Q: The target is peptide-methionine (R)-S-oxide reductase, an enzyme that repairs oxidized methionine, and the binder is a nanobody.

Target sequence: MKTLSEFEKYVLLEKGTEAPFSGEYNDFFEDGIYVCKMCEMPLFTSDSKFSGHCGWPSFDSSIENNVKEVLDRDGVRTEIICNHCNSHLGHVFRGEGFTAKNTRHCVNSVSLIFIPKESVK

Starting nanobody: EVQLVESGGGLVQPGRSLTLSCAASGFTVSDYDMGWYRQAPGKQRELVAAIVRRYIFYADSVKGRFTISRDNAKNSIYLQMNSLRPEDTALYYCARWVKGRGDDDFVWGQGTQVTVSS

The two are predicted to dock like this:
Amino acid sequence: MKTLSEFEKYVLLEKGTEAPFSGEYNDFFEDGIYVCKMCEMPLFTSDSKFSGHCGWPSFDSSIENNVKEVLDRDGVRTEIICNHCNSHLGHVFRGEGFTAKNTRHCVNSVSLIFIPKESVK
Amino acid sequence: EVQLVESGGGLVQPGRSLTLSCAASGFTVSDYDMGWYRQAPGKQRELVAAIVRRYIFYADSVKGRFTISRDNAKNSIYLQMNSLRPEDTALYYCARWVKGRGDDDFVWGQGTQVTVSS
Repeated sequence: MKTLSEFEKYVLLEKGTEAPFSGEYNDFFEDGIYVCKMCEMPLFTSDSKFSGHCGWPSFDSSIENNVKEVLDRDGVRTEIICNHCNSHLGHVFRGEGFTAKNTRHCVNSVSLIFIPKESVK
Repeated sequence: EVQLVESGGGLVQPGRSLTLSCAASGFTVSDYDMGWYRQAPGKQRELVAAIVRRYIFYADSVKGRFTISRDNAKNSIYLQMNSLRPEDTALYYCARWVKGRGDDDFVWGQGTQVTVSS
């Protein structure tokens, strides 16, 4: 559907990682939702976003069941993918204590599109 | 012990060139994603250039002026900085990373100062 750059294909399809502290959403805390770059499935809300100091956008929860967890090819980490289109999002870590949910979805900015909250209603 | 040591910084006039070097020890540079970052006083650290697998990236502010390269035989990465401007003044860091890990897999050098001034 969307025309992806070669790097976007590398991240979403080949499970690549963007450089830390480089992503559009790393230092970004506006109200809204984050959808999958590939298929626009809603994945995270701004309410779940926090500063993890890791150089990538961090979220402590996902929307409904829209983010799927699978064992990473390294056999150690847990990969997160879009449950609709299987595009690579990043990794999830637990037990770090950054928020009360004790969960950090560490996500590539390249995997996301931010949709601002409407100011009407 | 994993170490990154930057060198090649200095005081230069606008329009001149510098080459920064980053010598790695304790790991092989071709096995990791690596890059150059810079931090000016009062500003956040920003990506300047990166080698991520087969891809090379530049910040928009340096694109066309700076070139990152890797020399596997010397286990080093370099930053060729041409047409330097006063706004390029910063402490330049070399870094290596693995996504989503804590500090153990994220390594910085101590930095090398670049000052561009008349």

Where is the site?

A: It spans helical target residues, including Phe7, Tyr10 and Glu14, strand residues such as His91, Phe93 and Arg104, and loops carrying Thr17 to Ser22, Trp56 and Arg77. Numbering runs sequentially along each chain, with no antibody scheme. Every structure and binding effect here is computed rather than measured.

Q: What does the first round, p.Arg53Leu + p.Arg54Gly + p.Gly100Asn, do for the nanobody?

A: It ranks worse than the start, which remains the working design. The swaps remove two positive charges from the CDR2 loop and add a polar side chain to CDR3. Neither version can be placed reliably on the target, so contacts offer no explanation.

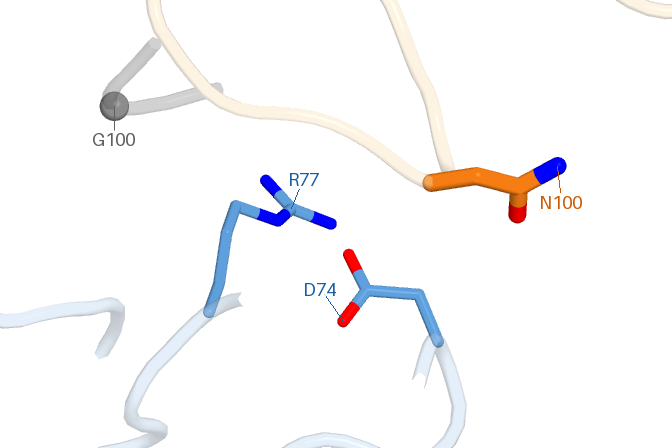
Binder swap p.Gly100Asn, with the old binder laid onto the new pose, shows the old side chain in gray, the new in orange, and target Asp74 and Arg77 in blue. Only one of the repeated predictions is pictured each time, with dashes for its possible hydrogen bonds; the text counts only contacts that most of the models share.

Q: How about p.Val52Asn + p.Arg54Glu + p.Val98Asp?

A: The calculation disfavors it. Two greasy valines become polar and a CDR2 charge is reversed, but the binding geometry stays uncertain and no single swap can be blamed.

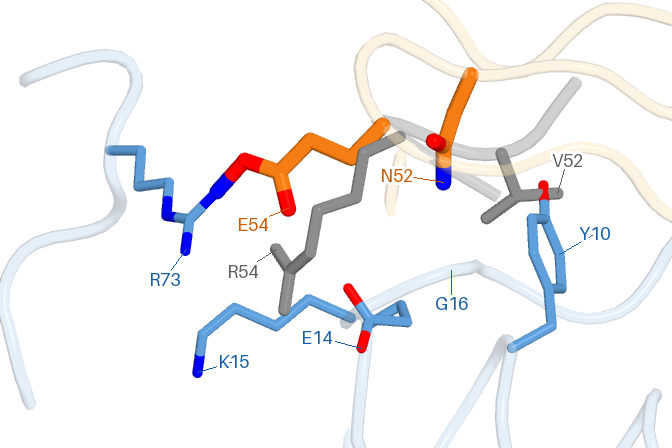
Swaps p.Val52Asn + p.Arg54Glu are overlaid on the new pose, with target Tyr10, Glu14 and Arg73.

Q: And p.Tyr55Arg + p.Phe57Val + p.Val98Phe?

A: This also ranks worse. CDR2 gives up two aromatic rings while CDR3 gains one, and no dependable arrangement emerges to show which change matters.

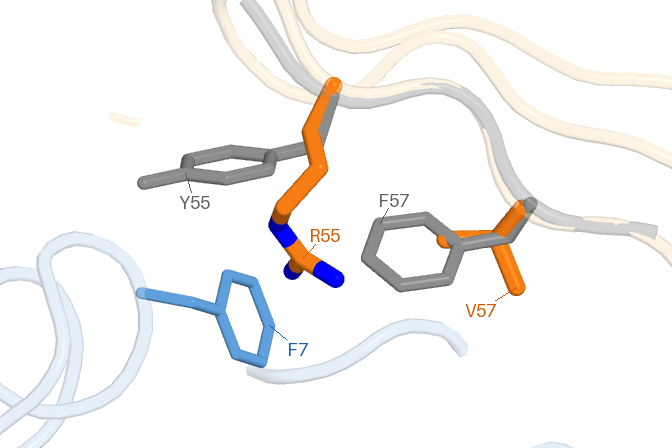
Swaps p.Tyr55Arg + p.Phe57Val are overlaid on the new pose, with target Phe7.

Q: What happens with p.Trp97Val alone?

A: It is predicted to destabilize the complex. A small branched side chain offers less surface to bury than the broad ring it replaces in CDR3, though there are no trustworthy contacts to confirm that reading.

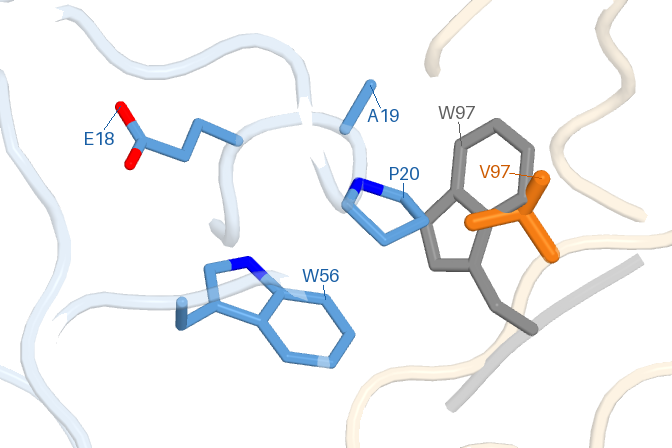
Swap p.Trp97Val appears with target Ala19, Pro20 and Trp56.

Q: How does p.Arg53Leu + p.Tyr55Thr + p.Gly100Pro fare?

A: It ranks worse than the start. CDR2 loses a charge and a ring, and proline restricts the CDR3 backbone. With the placement unresolved, the cause is unclear.

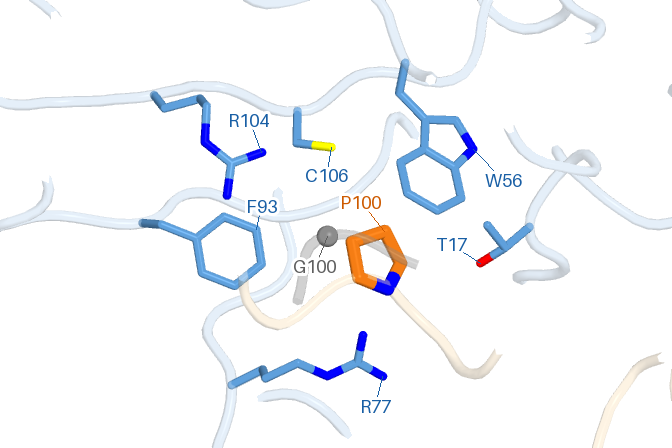
Swap p.Gly100Pro is drawn with target Trp56, Arg77 and Arg104.

Q: What about p.Val52Ile + p.Tyr55Ile + p.Phe57Ile?

A: The ranking is about level, so the working design stays. This variant does settle into a defined position: all three CDR2 isoleucines rest against target Phe7, Ile52 and Ile55 meet target Tyr10, and Ile55 also reaches target Glu6. Nonpolar side chains seem compatible with this aromatic helix face, yet these contacts bring no advantage in rank.

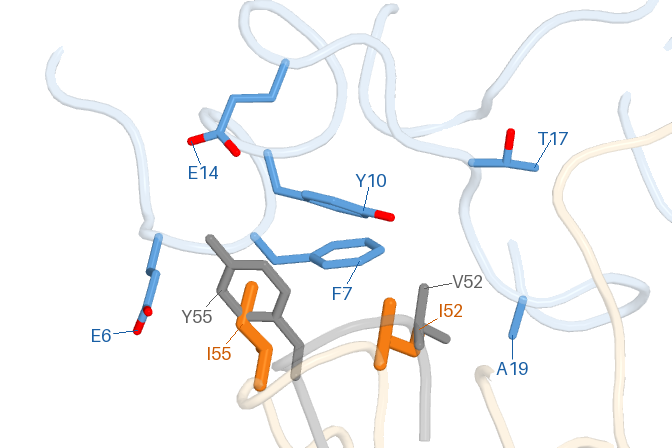
Swaps p.Val52Ile + p.Tyr55Ile are shown with target Glu6, Phe7 and Tyr10.

Q: What does p.Trp97Arg do?

A: It is disfavored by the calculation. A flexible, charged chain replaces the CDR3 aromatic ring, and the model is too uncertain to assign it any partners.

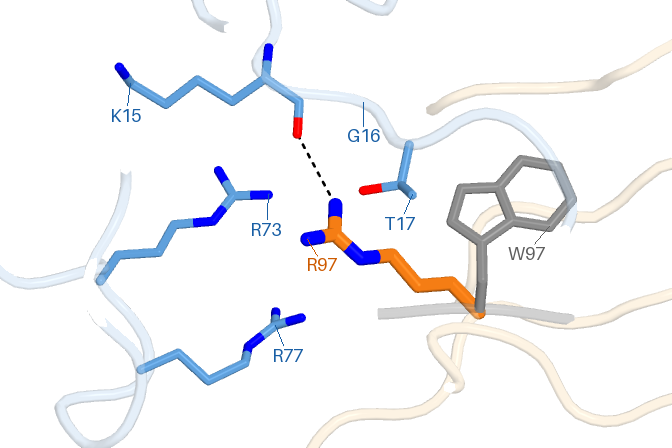
Swap p.Trp97Arg is overlaid on the new pose, with target Thr17, Arg73 and Arg77.

Q: And p.Phe57Tyr?

A: The rank is essentially unchanged, and the swap is not kept. Adding a hydroxyl to this CDR2 ring leaves the nanobody's position unsettled.

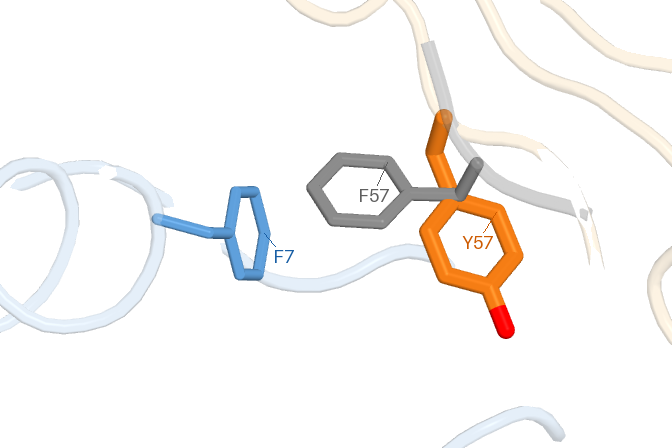
Swap p.Phe57Tyr appears with target Phe7.

Q: How about p.Tyr55Phe?

A: It ranks better and becomes the working design. Where the tyrosine version has no reliable placement, Phe55 in CDR2 lies against target Glu6, Phe7 and Tyr10. The only chemical difference is a hydroxyl, which is costly to bury without a hydrogen-bond partner, so a plain ring plausibly suits this helix face better.

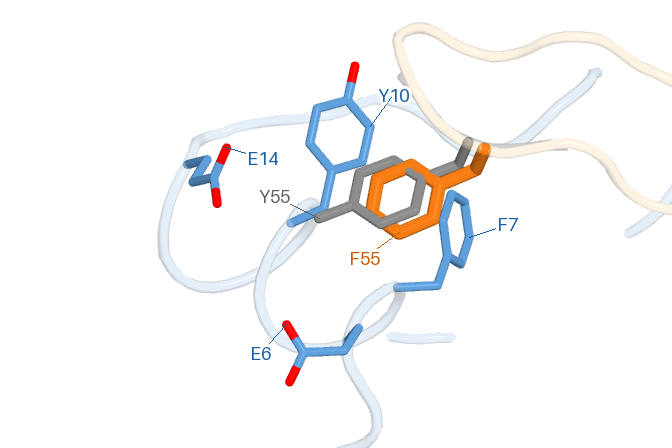
Swap p.Tyr55Phe is drawn with target Glu6, Phe7, Tyr10 and Glu14.

Q: On that background, what comes of p.Val52Met + p.Arg53Met + p.Trp97Ala?

A: The calculation strongly disfavors it. In the working design, binder Val52 and Arg53 lean on target Tyr10, while binder Trp97 covers target Ala19 and Pro20. After the swaps, the defined pose is gone. Two patches are disturbed together, so their shares of the loss cannot be separated.

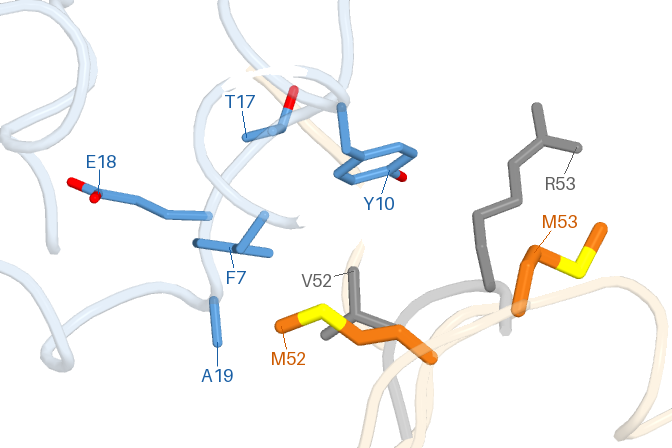
Swaps p.Val52Met + p.Arg53Met are shown with target Phe7, Tyr10 and Ala19.

Q: What about p.Lys99Met?

A: It is predicted to stabilize the complex greatly, and it joins Phe55 in the working design. Lys99 in CDR3 only grazes target Tyr10, Thr17 and Arg77. Met99 nestles among target Thr17, Trp56, Gly90, His91 and Cys106, and its backbone hydrogen-bonds to target Arg77. This pocket probably prefers a flexible, uncharged chain to a positive one next to an arginine.

Other contacts shift too. Binder Gly100 trades backbone hydrogen bonds to target Thr17 and Arg77 for one to target Arg104. Binder Arg101 now meets target Phe93, and binder Val52 reaches target Phe7.

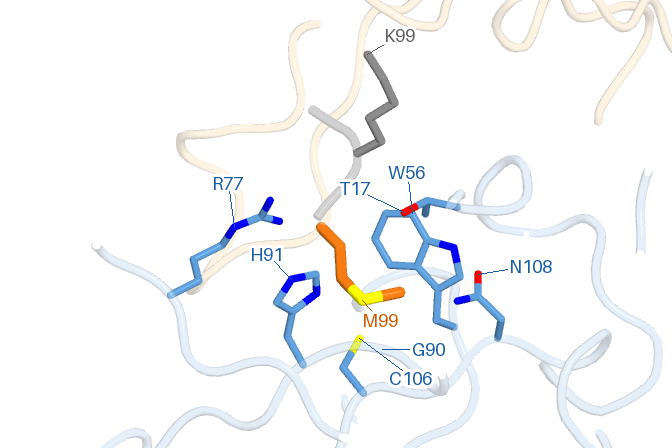
Swap p.Lys99Met is overlaid on the new pose, with target Thr17, Trp56, Arg77, His91 and Cys106.

Q: How does p.Phe55Ala fare?

A: It ranks far worse. Alanine keeps contact with target Tyr10 but loses target Glu6 and Phe7, suggesting that the ring's bulk is needed to span the helix face. Elsewhere, binder Tyr37 leaves target Phe21, and binder Arg53 comes close to the like charge of target Arg73.

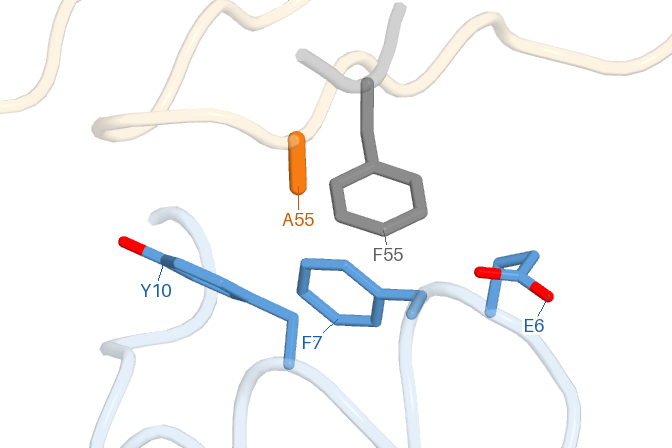
Swap p.Phe55Ala appears with target Glu6, Phe7 and Tyr10.

Q: And p.Phe55Val?

A: A large destabilization of the complex is predicted. Without the ring against target Glu6, Phe7 and Tyr10, the nanobody has no dependable position. Being nonpolar is apparently insufficient, and valine may simply be too short.

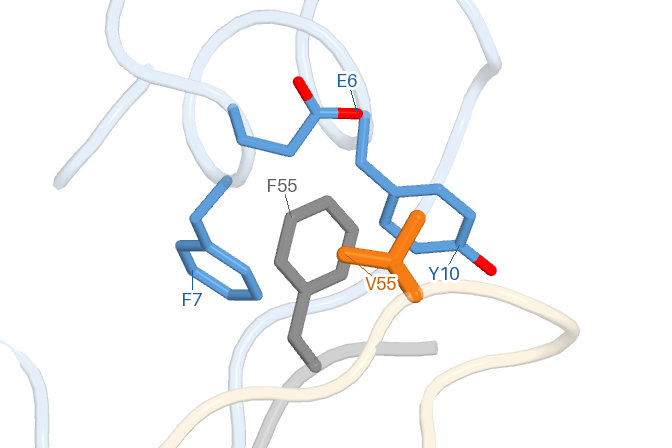
Swap p.Phe55Val is drawn with target Glu6, Phe7 and Tyr10.

Q: What does p.Trp97Leu do?

A: It ranks worse. Binder Trp97 bridges target Ala19, Pro20 and Trp56, whereas leucine retains the first two and seems too small to reach the tryptophan. Binder Leu47 also loses target Ser22, and binder Val52 loses target Phe7. A new backbone hydrogen bond from binder Gly102 to target Glu96 does not make up the difference.

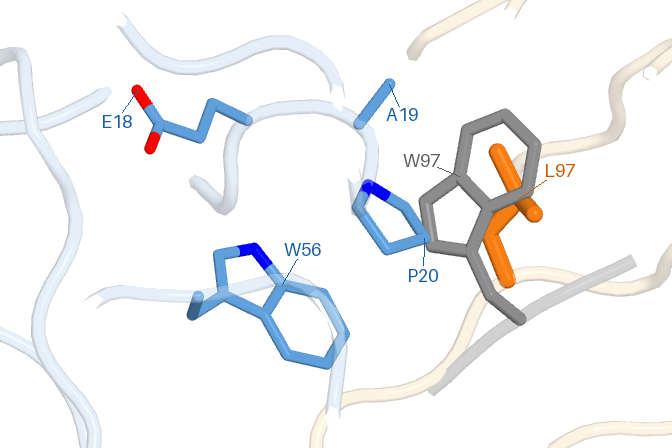
Swap p.Trp97Leu is shown with target Ala19, Pro20 and Trp56.

Q: What about p.Trp97Met?

A: This is heavily disfavored by the calculation. The bridge across target Ala19, Pro20 and Trp56 gives way to an uncertain placement. A thin, flexible chain is probably a poor substitute for a rigid, flat ring, so Trp97 stays.

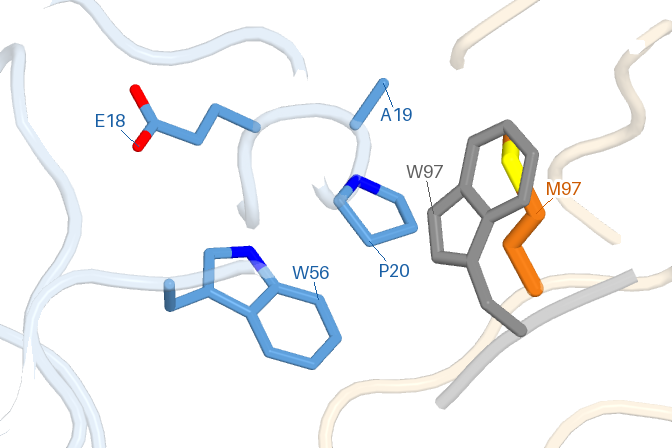
Swap p.Trp97Met appears with target Ala19, Pro20 and Trp56.

Q: How about p.Met99Asp?

A: It is predicted to destabilize the complex severely. Asp99 touches and hydrogen-bonds to target Thr17, keeps the backbone bond to target Arg77 and adds a salt bridge with it. However, it gives up target Trp56, Gly90, His91 and Cys106. Binder Trp97 also loses target Trp56, binder Val52 loses target Phe7, and binder Arg101 loses its hydrogen bond to the backbone of target Arg94. The polar gains apparently cannot pay for vacating the pocket.

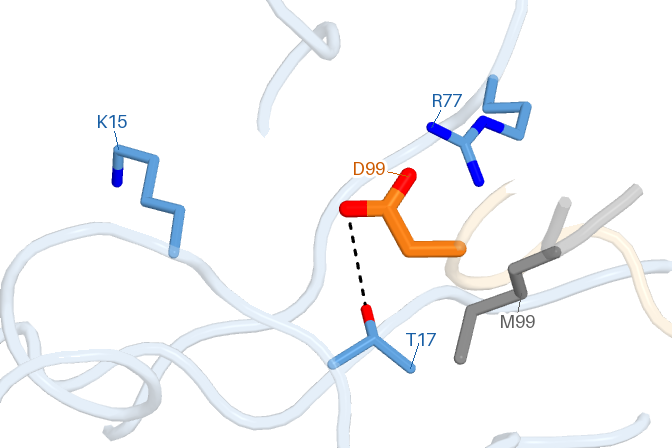
Swap p.Met99Asp is overlaid on the new pose, with target Lys15, Thr17 and Arg77.

Q: What comes of the round with p.Arg53Tyr + p.Arg54Tyr + p.Met99Leu?

A: It ranks far worse. Tyr53 preserves the contact with target Tyr10, but Tyr54 forfeits the arginine's salt bridge to target Glu14 and finds no steady partner. Of methionine's contacts, Leu99 keeps only target His91, and binder Arg101 again loses the backbone of target Arg94. The missing charge pair, a poorer fit of branched leucine, or both could be responsible.

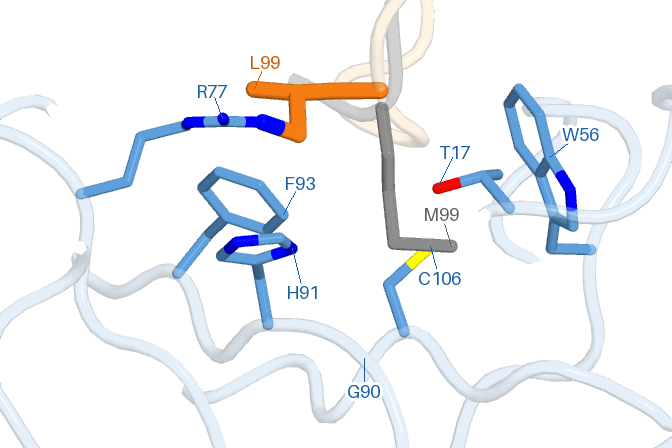
Swap p.Met99Leu is drawn with target Thr17, Trp56, His91 and Cys106.

Q: And p.Arg53Gly + p.Arg101Ser + p.Phe106Val?

A: The calculation favors it, and all three swaps enter the working design. In CDR3, Ser101 stays against target Phe93 and hydrogen-bonds to target Glu96, replacing the arginine's bond to the backbone of target Arg94. Binder Val106 keeps target Pro20 but lets go of target Phe21, while binder Asp105 gains contact with target Trp56. In CDR2, Gly53 only brushes target Tyr10, and binder Val52 loses that residue. Smaller side chains may let the loops settle more comfortably, but the contacts are mixed and no single swap can take the credit.

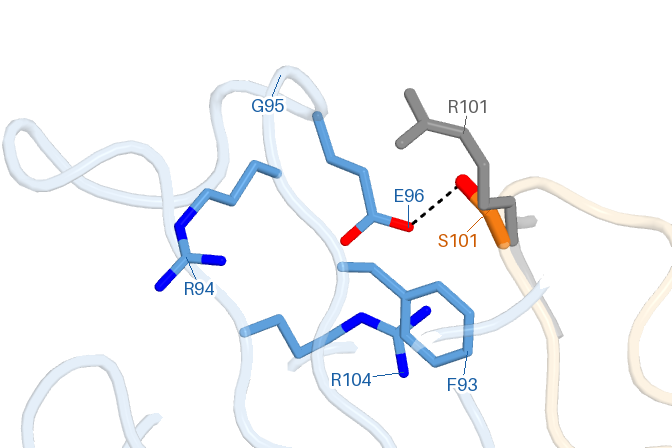
Swap p.Arg101Ser is shown with target Phe93, Arg94 and Glu96.

Q: What does p.Gly100Phe do?

A: It makes little difference to the rank, so glycine stays. Both residues hydrogen-bond through the backbone to target Arg104. The added ring rests on target Arg77 with no evident benefit, suggesting that this CDR3 position contributes mainly through its backbone.

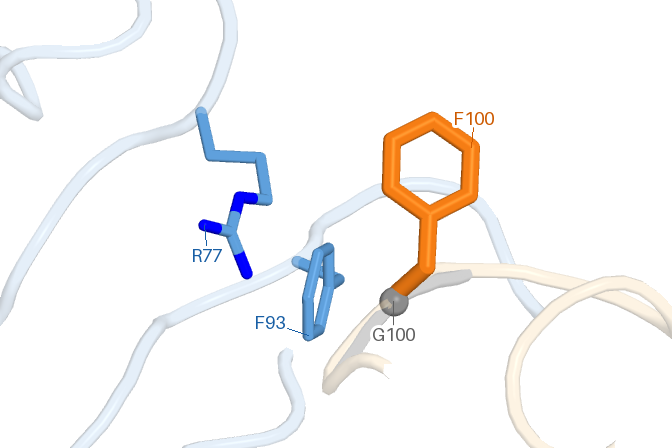
Swap p.Gly100Phe appears with target Arg77 and Phe93.

Q: Which design ranks best overall?

A: The one carrying p.Arg53Gly + p.Tyr55Phe + p.Lys99Met + p.Arg101Ser + p.Phe106Val. It ranks far better than the start, and its interface is predicted with confidence.

Its sequence: EVQLVESGGGLVQPGRSLTLSCAASGFTVSDYDMGWYRQAPGKQRELVAAIVGRFIFYADSVKGRFTISRDNAKNSIYLQMNSLRPEDTALYYCARWVMGSGDDDVVWGQGTQVTVSS

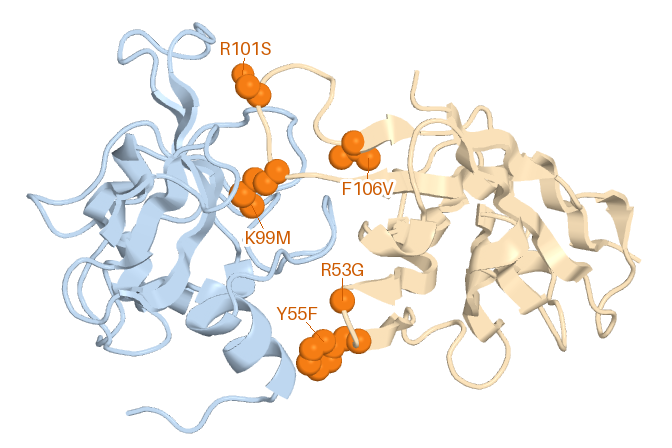
The whole final complex shows the target in pale blue and the binder in pale orange, with side chains that differ from the start as orange spheres.

Q: So what does this target want from a binder?

A: The predictions favor three hydrophobic anchors, each supported by single swaps. Binder position 55 does best with a large, plain ring, phenylalanine, against target Glu6, Phe7 and Tyr10. Position 97 prefers tryptophan, broad enough to link target Ala19, Pro20 and Trp56. Position 99 prefers slender, uncharged methionine in the pocket by target Trp56, Gly90 and Cys106.

The surrounding modelled contacts are less directly tested. Salt bridges join binder Arg54 to target Glu14 and binder Asp105 to target Arg104, and binder Ser101 and Gly102 hydrogen-bond to target Glu96. Binder Val52 and Phe57 meet target Phe7, while framework Tyr37, Leu47 and Trp108 cover the target loop from Ala19 to Ser22.

The calculation disfavors tyrosine or small side chains at 55, every tested replacement at 97, and lysine or aspartate at 99. It favors keeping those anchors snugly fitted, even over a swap that offers a new salt bridge.